Target, a reverse transcriptase RNase H-like domain-containing protein from lamiids (possibly one domain of it): MKPPVLVAPVPGRPLILYVAAQERSIGILFAQKNDEGKENALYYLSRTMMPNELKYSPIEKLCLALIFSIQKLKHYFQSHSIHLVSKANPLKYVMEKPVL

Starting binder, a nanobody: QVQLQESGGGLVQPGGSLRLSCAASGSVSGILVIGWYRQDPGKGRELVALILKSGRIQYAGSVKGRFTISRDNAKNTVYLEMSSLKPEDTAVYYCNALHRLSPTRLRFFWGQGTQVTVSS

The starting site is a largely helical face of the target, with acidic Glu53 and Glu60 beside Tyr56, a hydrophobic stretch from Cys63 to Ile70, and the segment from Tyr93 to Glu96. All structures and binding effects here are model predictions, not experimental findings.

Numbering is sequential along each chain. Mutations are always in the binder, and each variant is compared with the template, the best design so far.

## Variant 1

With leucine 50 to valine, leucine 98 to tyrosine, arginine 105 to proline and arginine 107 to tyrosine, the predicted interaction suffers badly. No reliable pose emerges. In the template, Leu50 touches target Ile67, Leu98 meets target Cys63 and Leu66, and Arg107 lies against target Glu96, so several contacts are at risk together.

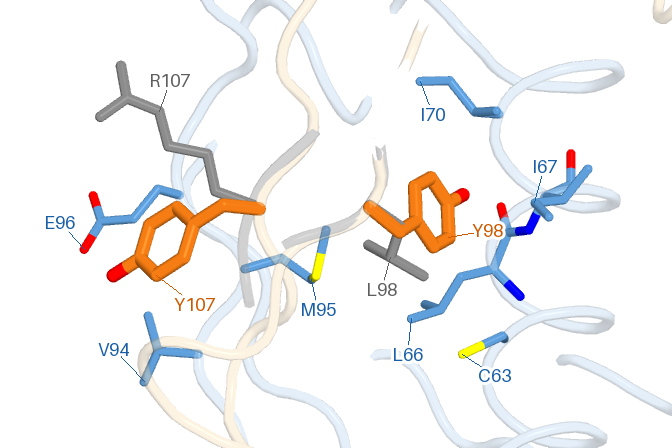
Leucine 98 and arginine 107 to tyrosine, overlaid on the template's pose near target Cys63, Leu66 and Glu96, with old side chains gray, new ones orange and target residues blue. In every panel, a dashed line is a polar contact in that particular model; the text follows the consensus of the predictions, so the two can differ.

## Variant 2

For leucine 52 to tryptophan and phenylalanine 108 to tyrosine, predicted binding is much lower. The model cannot place this binder confidently. Tryptophan may be too bulky against target Tyr56 and Glu60, or tyrosine's hydroxyl may fit poorly among target Leu66, Ile70 and Met95.

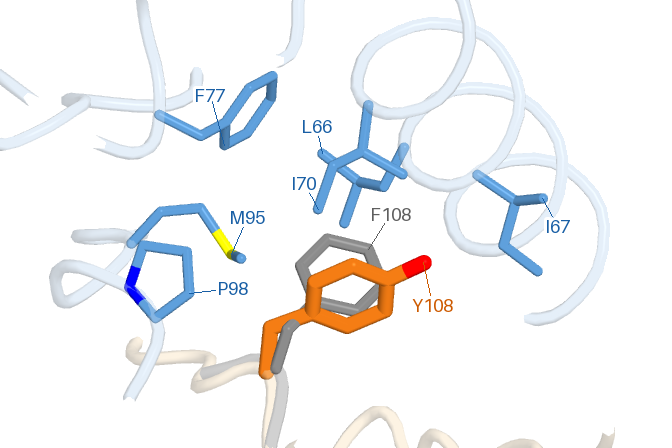
Phenylalanine 108 to tyrosine, overlaid on the template's pose near target Leu66, Ile70 and Met95.

## Variant 3

Modeled here are leucine 52 to phenylalanine, isoleucine 57 to threonine, glutamine 58 to arginine and histidine 99 to asparagine, which appear to enhance binding. This variant becomes the template.

Binder Phe52 keeps target Tyr56 and Glu60 and also reaches Cys63 and Leu64. Binder Arg58 turns a hydrogen bond with target Glu53 into a salt bridge and touches Leu64, despite the like charge of target Arg47 nearby. Thr57 and Asn99 make no lasting contact. Broader packing and charge pairing plausibly help, but the pose also shifts, bringing CDR3 alongside the target strand around Ile82.

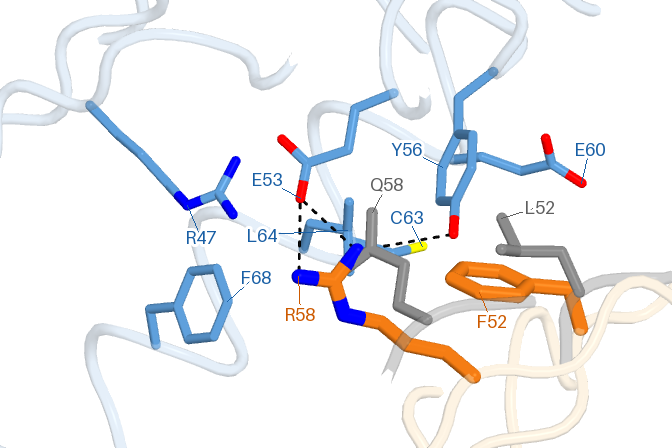
Glutamine 58 to arginine and leucine 52 to phenylalanine, with target Arg47, Glu53, Tyr56, Glu60 and Leu64.

## Variant 4

Applied to the template, leucine 32 to methionine, arginine 58 to serine, leucine 98 to phenylalanine and arginine 107 to leucine strongly disfavor predicted binding. Ser58 is too short to bridge to target Glu53, and Leu107 drops a hydrogen bond to the backbone of target Ser79. Met32 keeps the old contacts and Phe98 still finds hydrophobic partners, so the polar losses are the likelier cause.

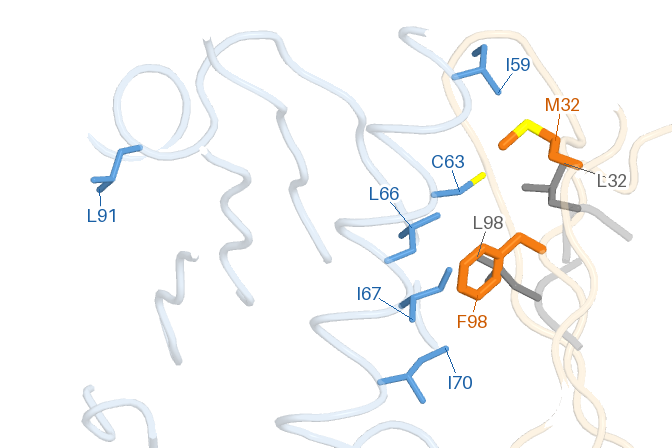
Leucine 98 to phenylalanine and leucine 32 to methionine, with target Ile59, Cys63, Leu66 and Ile70.

## Variant 5

Leucine 106 to tyrosine and phenylalanine 108 to tyrosine likely make a looser binder in the model. Tyr106 reaches target Leu62, Leu66 and Leu84 but gives up the backbone hydrogen bond with target Ile82. Tyr108 bonds to the backbone of target Leu66 while losing Ile67 and Phe77. The new contacts apparently do not repay the lost ones.

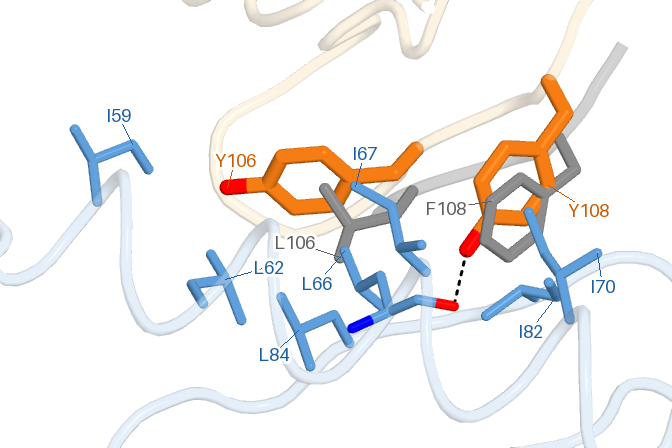
Phenylalanine 108 and leucine 106 to tyrosine, with target Leu62, Leu66, Ile70 and Ile82.

## Variant 6

With leucine 32 to glutamine and valine 33 to proline, the computed interaction suffers greatly. Polar Gln32 only grazes target Ile59 and Cys63, where leucine packed, and Pro33 loses target Ile67. Binder Arg58 also drops its hydrogen bond to target Tyr56. This patch seems to prefer nonpolar cover from CDR1.

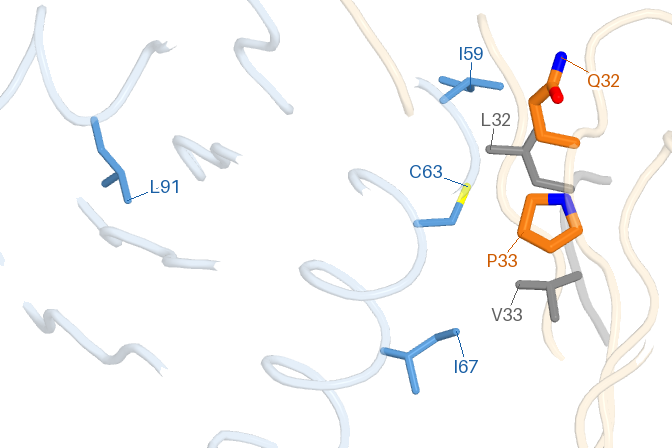
Leucine 32 to glutamine and valine 33 to proline, with target Ile59, Cys63 and Ile67.

## Variant 7

For arginine 56 to isoleucine and arginine 100 to lysine, predicted binding is far lower. No dependable pose remains. The template's Arg56 lies on target Tyr56 and forms a salt bridge with target Glu60, which isoleucine cannot do. Binder Arg100 has no steady contact, so suspicion falls mainly on position 56.

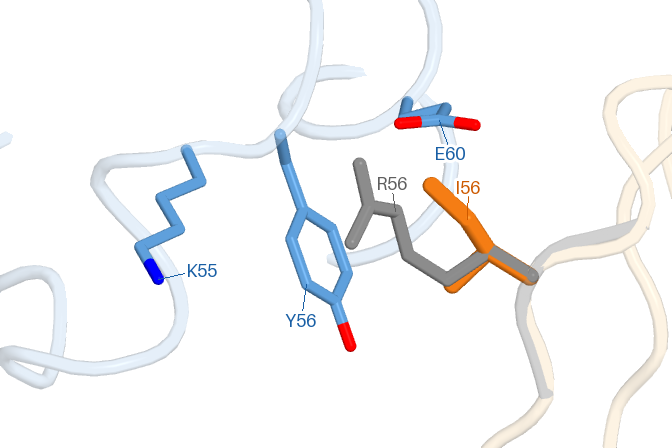
Arginine 56 to isoleucine, overlaid on the template's pose near target Tyr56 and Glu60.

## Variant 8

This model carries leucine 32 to arginine and leucine 106 to arginine, which appear to impair binding severely. The binder's placement becomes uncertain. Arg32 would put a charge against target Ile59 and Cys63, and Arg106 may disturb the backbone pairing with target Ile82.

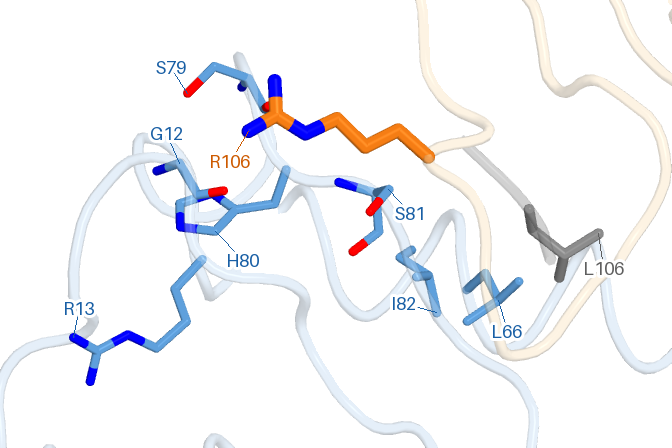
Leucine 106 to arginine, overlaid on the template's pose near target Arg13, Leu66 and Ile82.

## Variant 9

Together, arginine 58 to tyrosine, leucine 98 to phenylalanine, leucine 106 to isoleucine and phenylalanine 108 to aspartate disfavor predicted binding. Tyr58 loses the salt bridge to target Glu53, and small, charged Asp108 hardly reaches target Ile70 and Phe77. Ile106 trades backbone pairing for contact with target Leu66 and Leu84. Phe98 now touches target Ile67 and Ile70, perhaps partly replacing the missing ring.

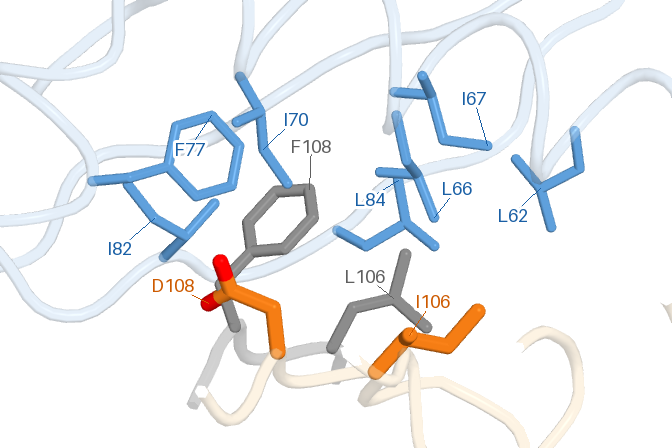
Leucine 106 to isoleucine and phenylalanine 108 to aspartate, with target Leu66, Ile70, Phe77 and Leu84.

## Variant 10

Lysine 53 to serine and arginine 105 to threonine likely give a tighter binder in the model. This variant becomes the template.

Local contacts do not explain the gain: binder position 53 stays off the target, and Thr105 still touches target His83 but loses arginine's hydrogen bond. Elsewhere, binder Tyr37 gains target Phe77, while binder Arg100 and Pro103 reach target Asn89. Threonine favors extended backbones, which may help CDR3 settle along the strand, though the two mutations are not separated.

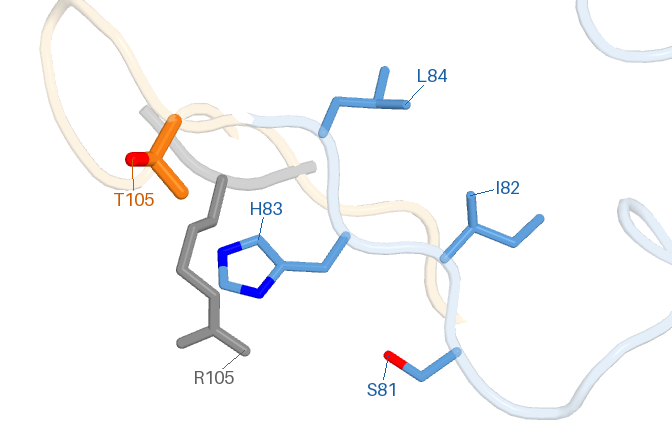
Arginine 105 to threonine, with target Ser81, Ile82, His83 and Leu84.

## Variant 11

With arginine 56 to isoleucine and threonine 104 to proline, the predicted interaction suffers heavily. The model finds no convincing pose. Isoleucine again removes the charge facing target Glu60. Proline lacks an amide hydrogen and may break the backbone pairing between binder Thr104 and target Ser86.

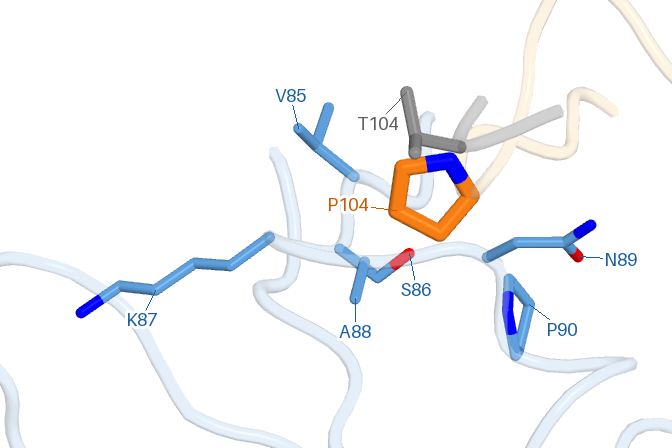
Threonine 104 to proline, overlaid on the template's pose near target Ser86 and Ala88.

## Variant 12

For arginine 56 to tyrosine and arginine 58 to glutamine, computed binding is much lower. Binder Tyr56 still touches target Tyr56 and Glu60, and Gln58 hydrogen-bonds to target Glu53 and Tyr56, but both salt bridges are gone. The pose shifts, and binder Tyr37, Arg45 and Arg100 lose contacts. Neutral side chains seem to be poor substitutes for charge here.

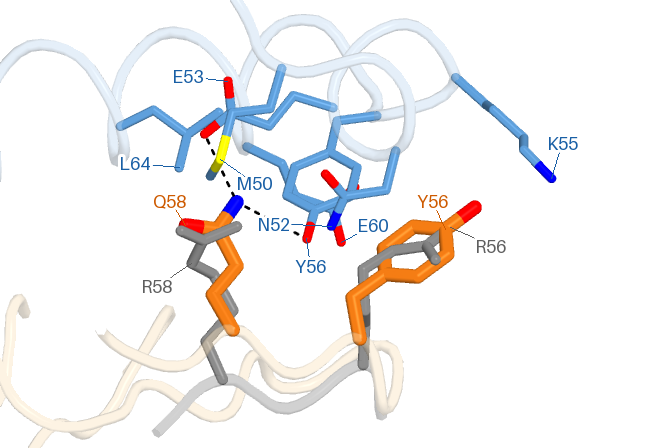
Arginine 58 to glutamine and arginine 56 to tyrosine, with target Glu53, Tyr56 and Glu60.

## Variant 13

Modeled next are arginine 58 to glutamate, leucine 98 to arginine, threonine 105 to alanine and phenylalanine 108 to proline, which appear to impair binding greatly. No pose is trustworthy. Glu58 would face the like charge of target Glu53, and Arg98 brings charge toward target Cys63. Pro108 removes a ring nestled among target Ile67, Ile70, Phe77, Ile82 and Leu84, and may break backbone pairing with Ile82.

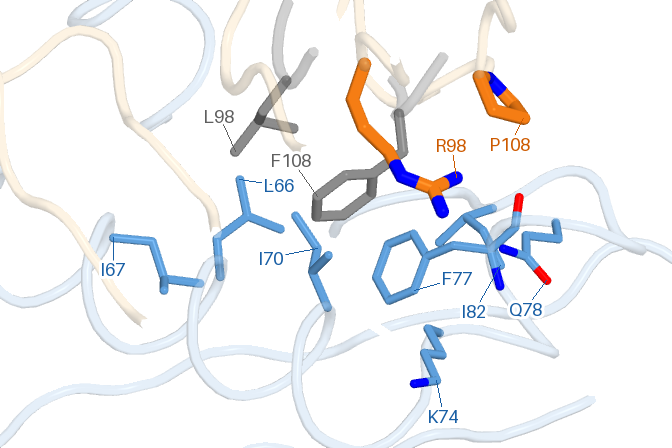
Phenylalanine 108 to proline and leucine 98 to arginine, with target Leu66, Ile70, Phe77 and Ile82.

## Variant 14

Applied together, arginine 56 to tyrosine, arginine 58 to histidine, arginine 100 to lysine and threonine 104 to proline strongly disfavor predicted binding. The complex is left without a clear pose. The mutations threaten both salt bridges, the hydrogen bond from binder Arg100 to target Asn89 and the pairing with target Ser86, so no single cause stands out.

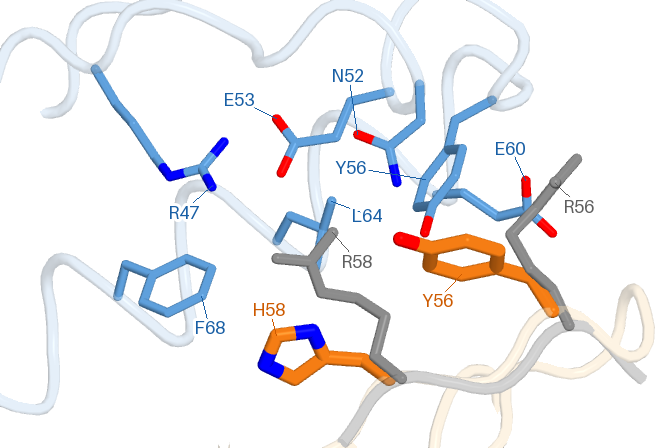
Arginine 58 to histidine and arginine 56 to tyrosine, overlaid on the template's pose near target Glu53, Tyr56 and Glu60.

## Variant 15

Leucine 32 to serine and leucine 50 to methionine likely make a far looser binder in the model. No firm placement is found. Serine is probably too small and polar to cover target Ile59 and Cys63, and methionine may fit target Ile67 less well than leucine.

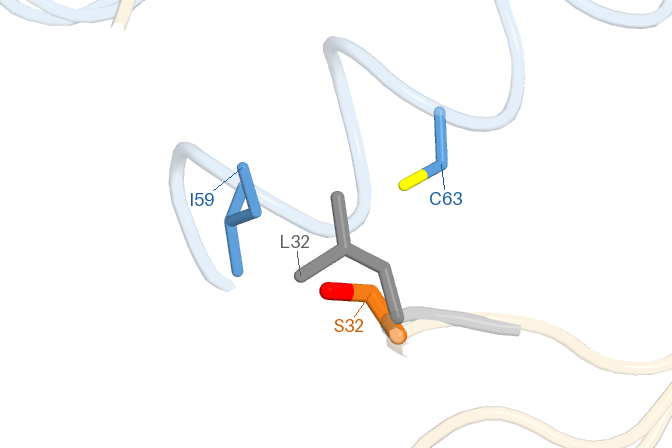
Leucine 32 to serine, overlaid on the template's pose near target Ile59 and Cys63.

## Variant 16

With valine 28 to threonine, isoleucine 34 to threonine, serine 53 to lysine and arginine 58 to glutamine, the predicted interaction suffers. Only position 58 touches the target, trading its salt bridge with Glu53 and packing on Leu64 for hydrogen bonds. The pose shifts, CDR3 pairs differently along the strand, and binder Tyr37, Arg45 and Arg100 lose contacts. The other mutations may contribute indirectly.

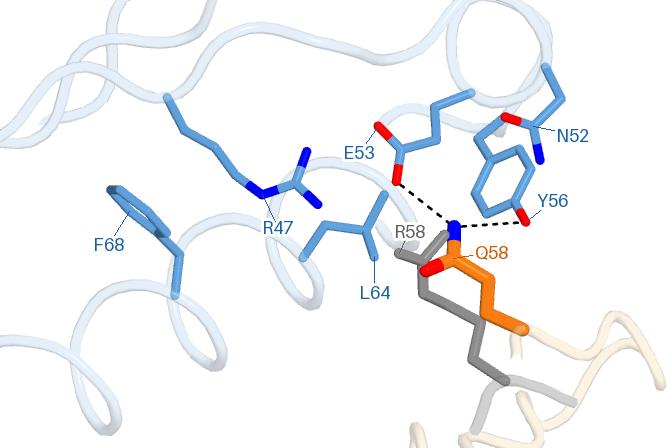
Arginine 58 to glutamine, with target Glu53, Tyr56 and Leu64.

## Variant 17

For serine 54 to arginine, threonine 104 to leucine, leucine 106 to phenylalanine and arginine 107 to asparagine, predicted binding is far lower. Arg54 loses serine's hydrogen bond to target Glu60 and forms no salt bridge. Leu104 pairs with target Leu84 instead of Ser86, and Asn107 loses the bond to target Ser81. Phe106 gains hydrophobic contacts but loses its backbone pairing, suggesting that strand alignment matters more than added bulk.

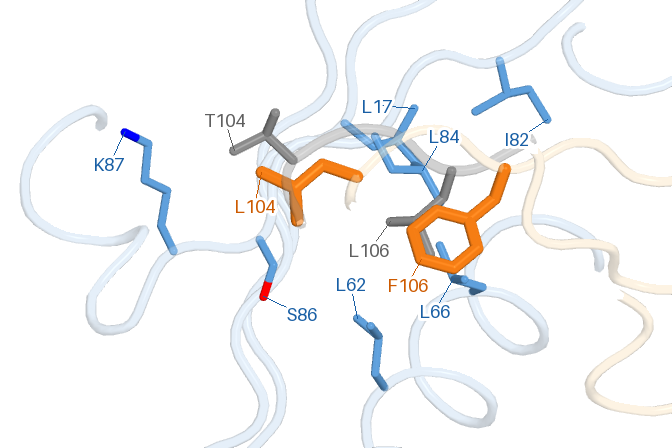
Leucine 106 to phenylalanine and threonine 104 to leucine, with target Leu62, Leu66, Leu84 and Ser86.

## Variant 18

Modeled here are leucine 32 to phenylalanine, serine 54 to asparagine, arginine 56 to valine and arginine 58 to aspartate, which appear to impair binding severely. No credible pose results. CDR2 loses both arginines facing target Glu53 and Glu60 and gains an acid that probably repels them, obscuring any effect of Phe32 or Asn54.

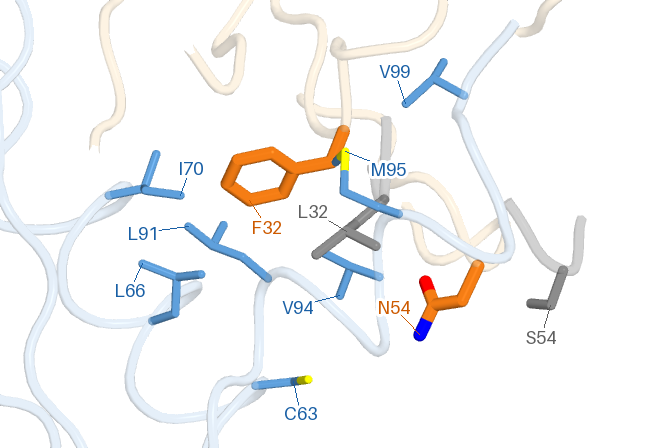
Leucine 32 to phenylalanine and serine 54 to asparagine, with target Cys63, Leu66 and Leu91.

## What the target wants

The best design is variant 10, which also carries the mutations of variant 3. It has a confidently modeled interface and is predicted to bind far better than the start.

Final sequence: QVQLQESGGGLVQPGGSLRLSCAASGSVSGILVIGWYRQDPGKGRELVALIFSSGRTRYAGSVKGRFTISRDNAKNTVYLEMSSLKPEDTAVYYCNALNRLSPTTLRFFWGQGTQVTVSS

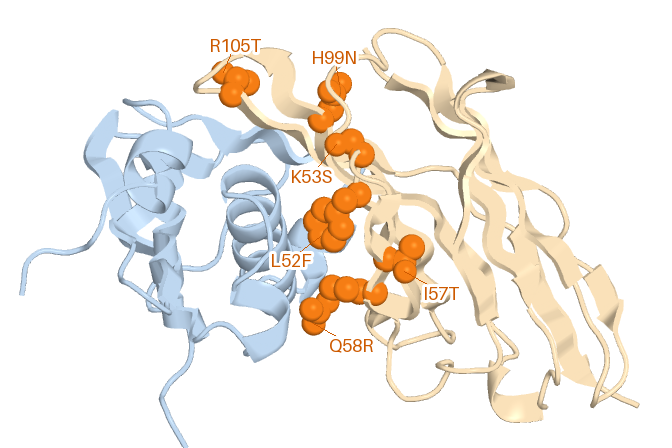
The final complex, with the target pale blue, the binder pale orange and side chains that differ from the start as orange spheres.

Every variant combines mutations, so preferences at single positions are inferences. Toward target Glu60 and Glu53, the predictions favor arginines at binder positions 56 and 58, supported by a small hydrogen-bonding Ser54 and a Phe52 ring spanning target Tyr56 and Leu64.

Over target Ile59, Cys63 and Ile67, they favor aliphatic side chains: binder Leu32, Val33, Leu50 and Leu98. Binder Phe108 fills the hydrophobic patch around target Ile70 and Phe77, with framework Tyr37 and Trp110 also touching Phe77.

They also favor an extended CDR3, with binder Thr104, Leu106 and Phe108 pairing through the backbone with target Ser86, Leu84 and Ile82, and binder Thr105 resting on target His83.

The predictions argue against neutral or acidic replacements at binder 56 and 58, polar or charged side chains at 32, 98 and 108, proline at 104 or 108, and extra bulk at 106 that costs backbone pairing.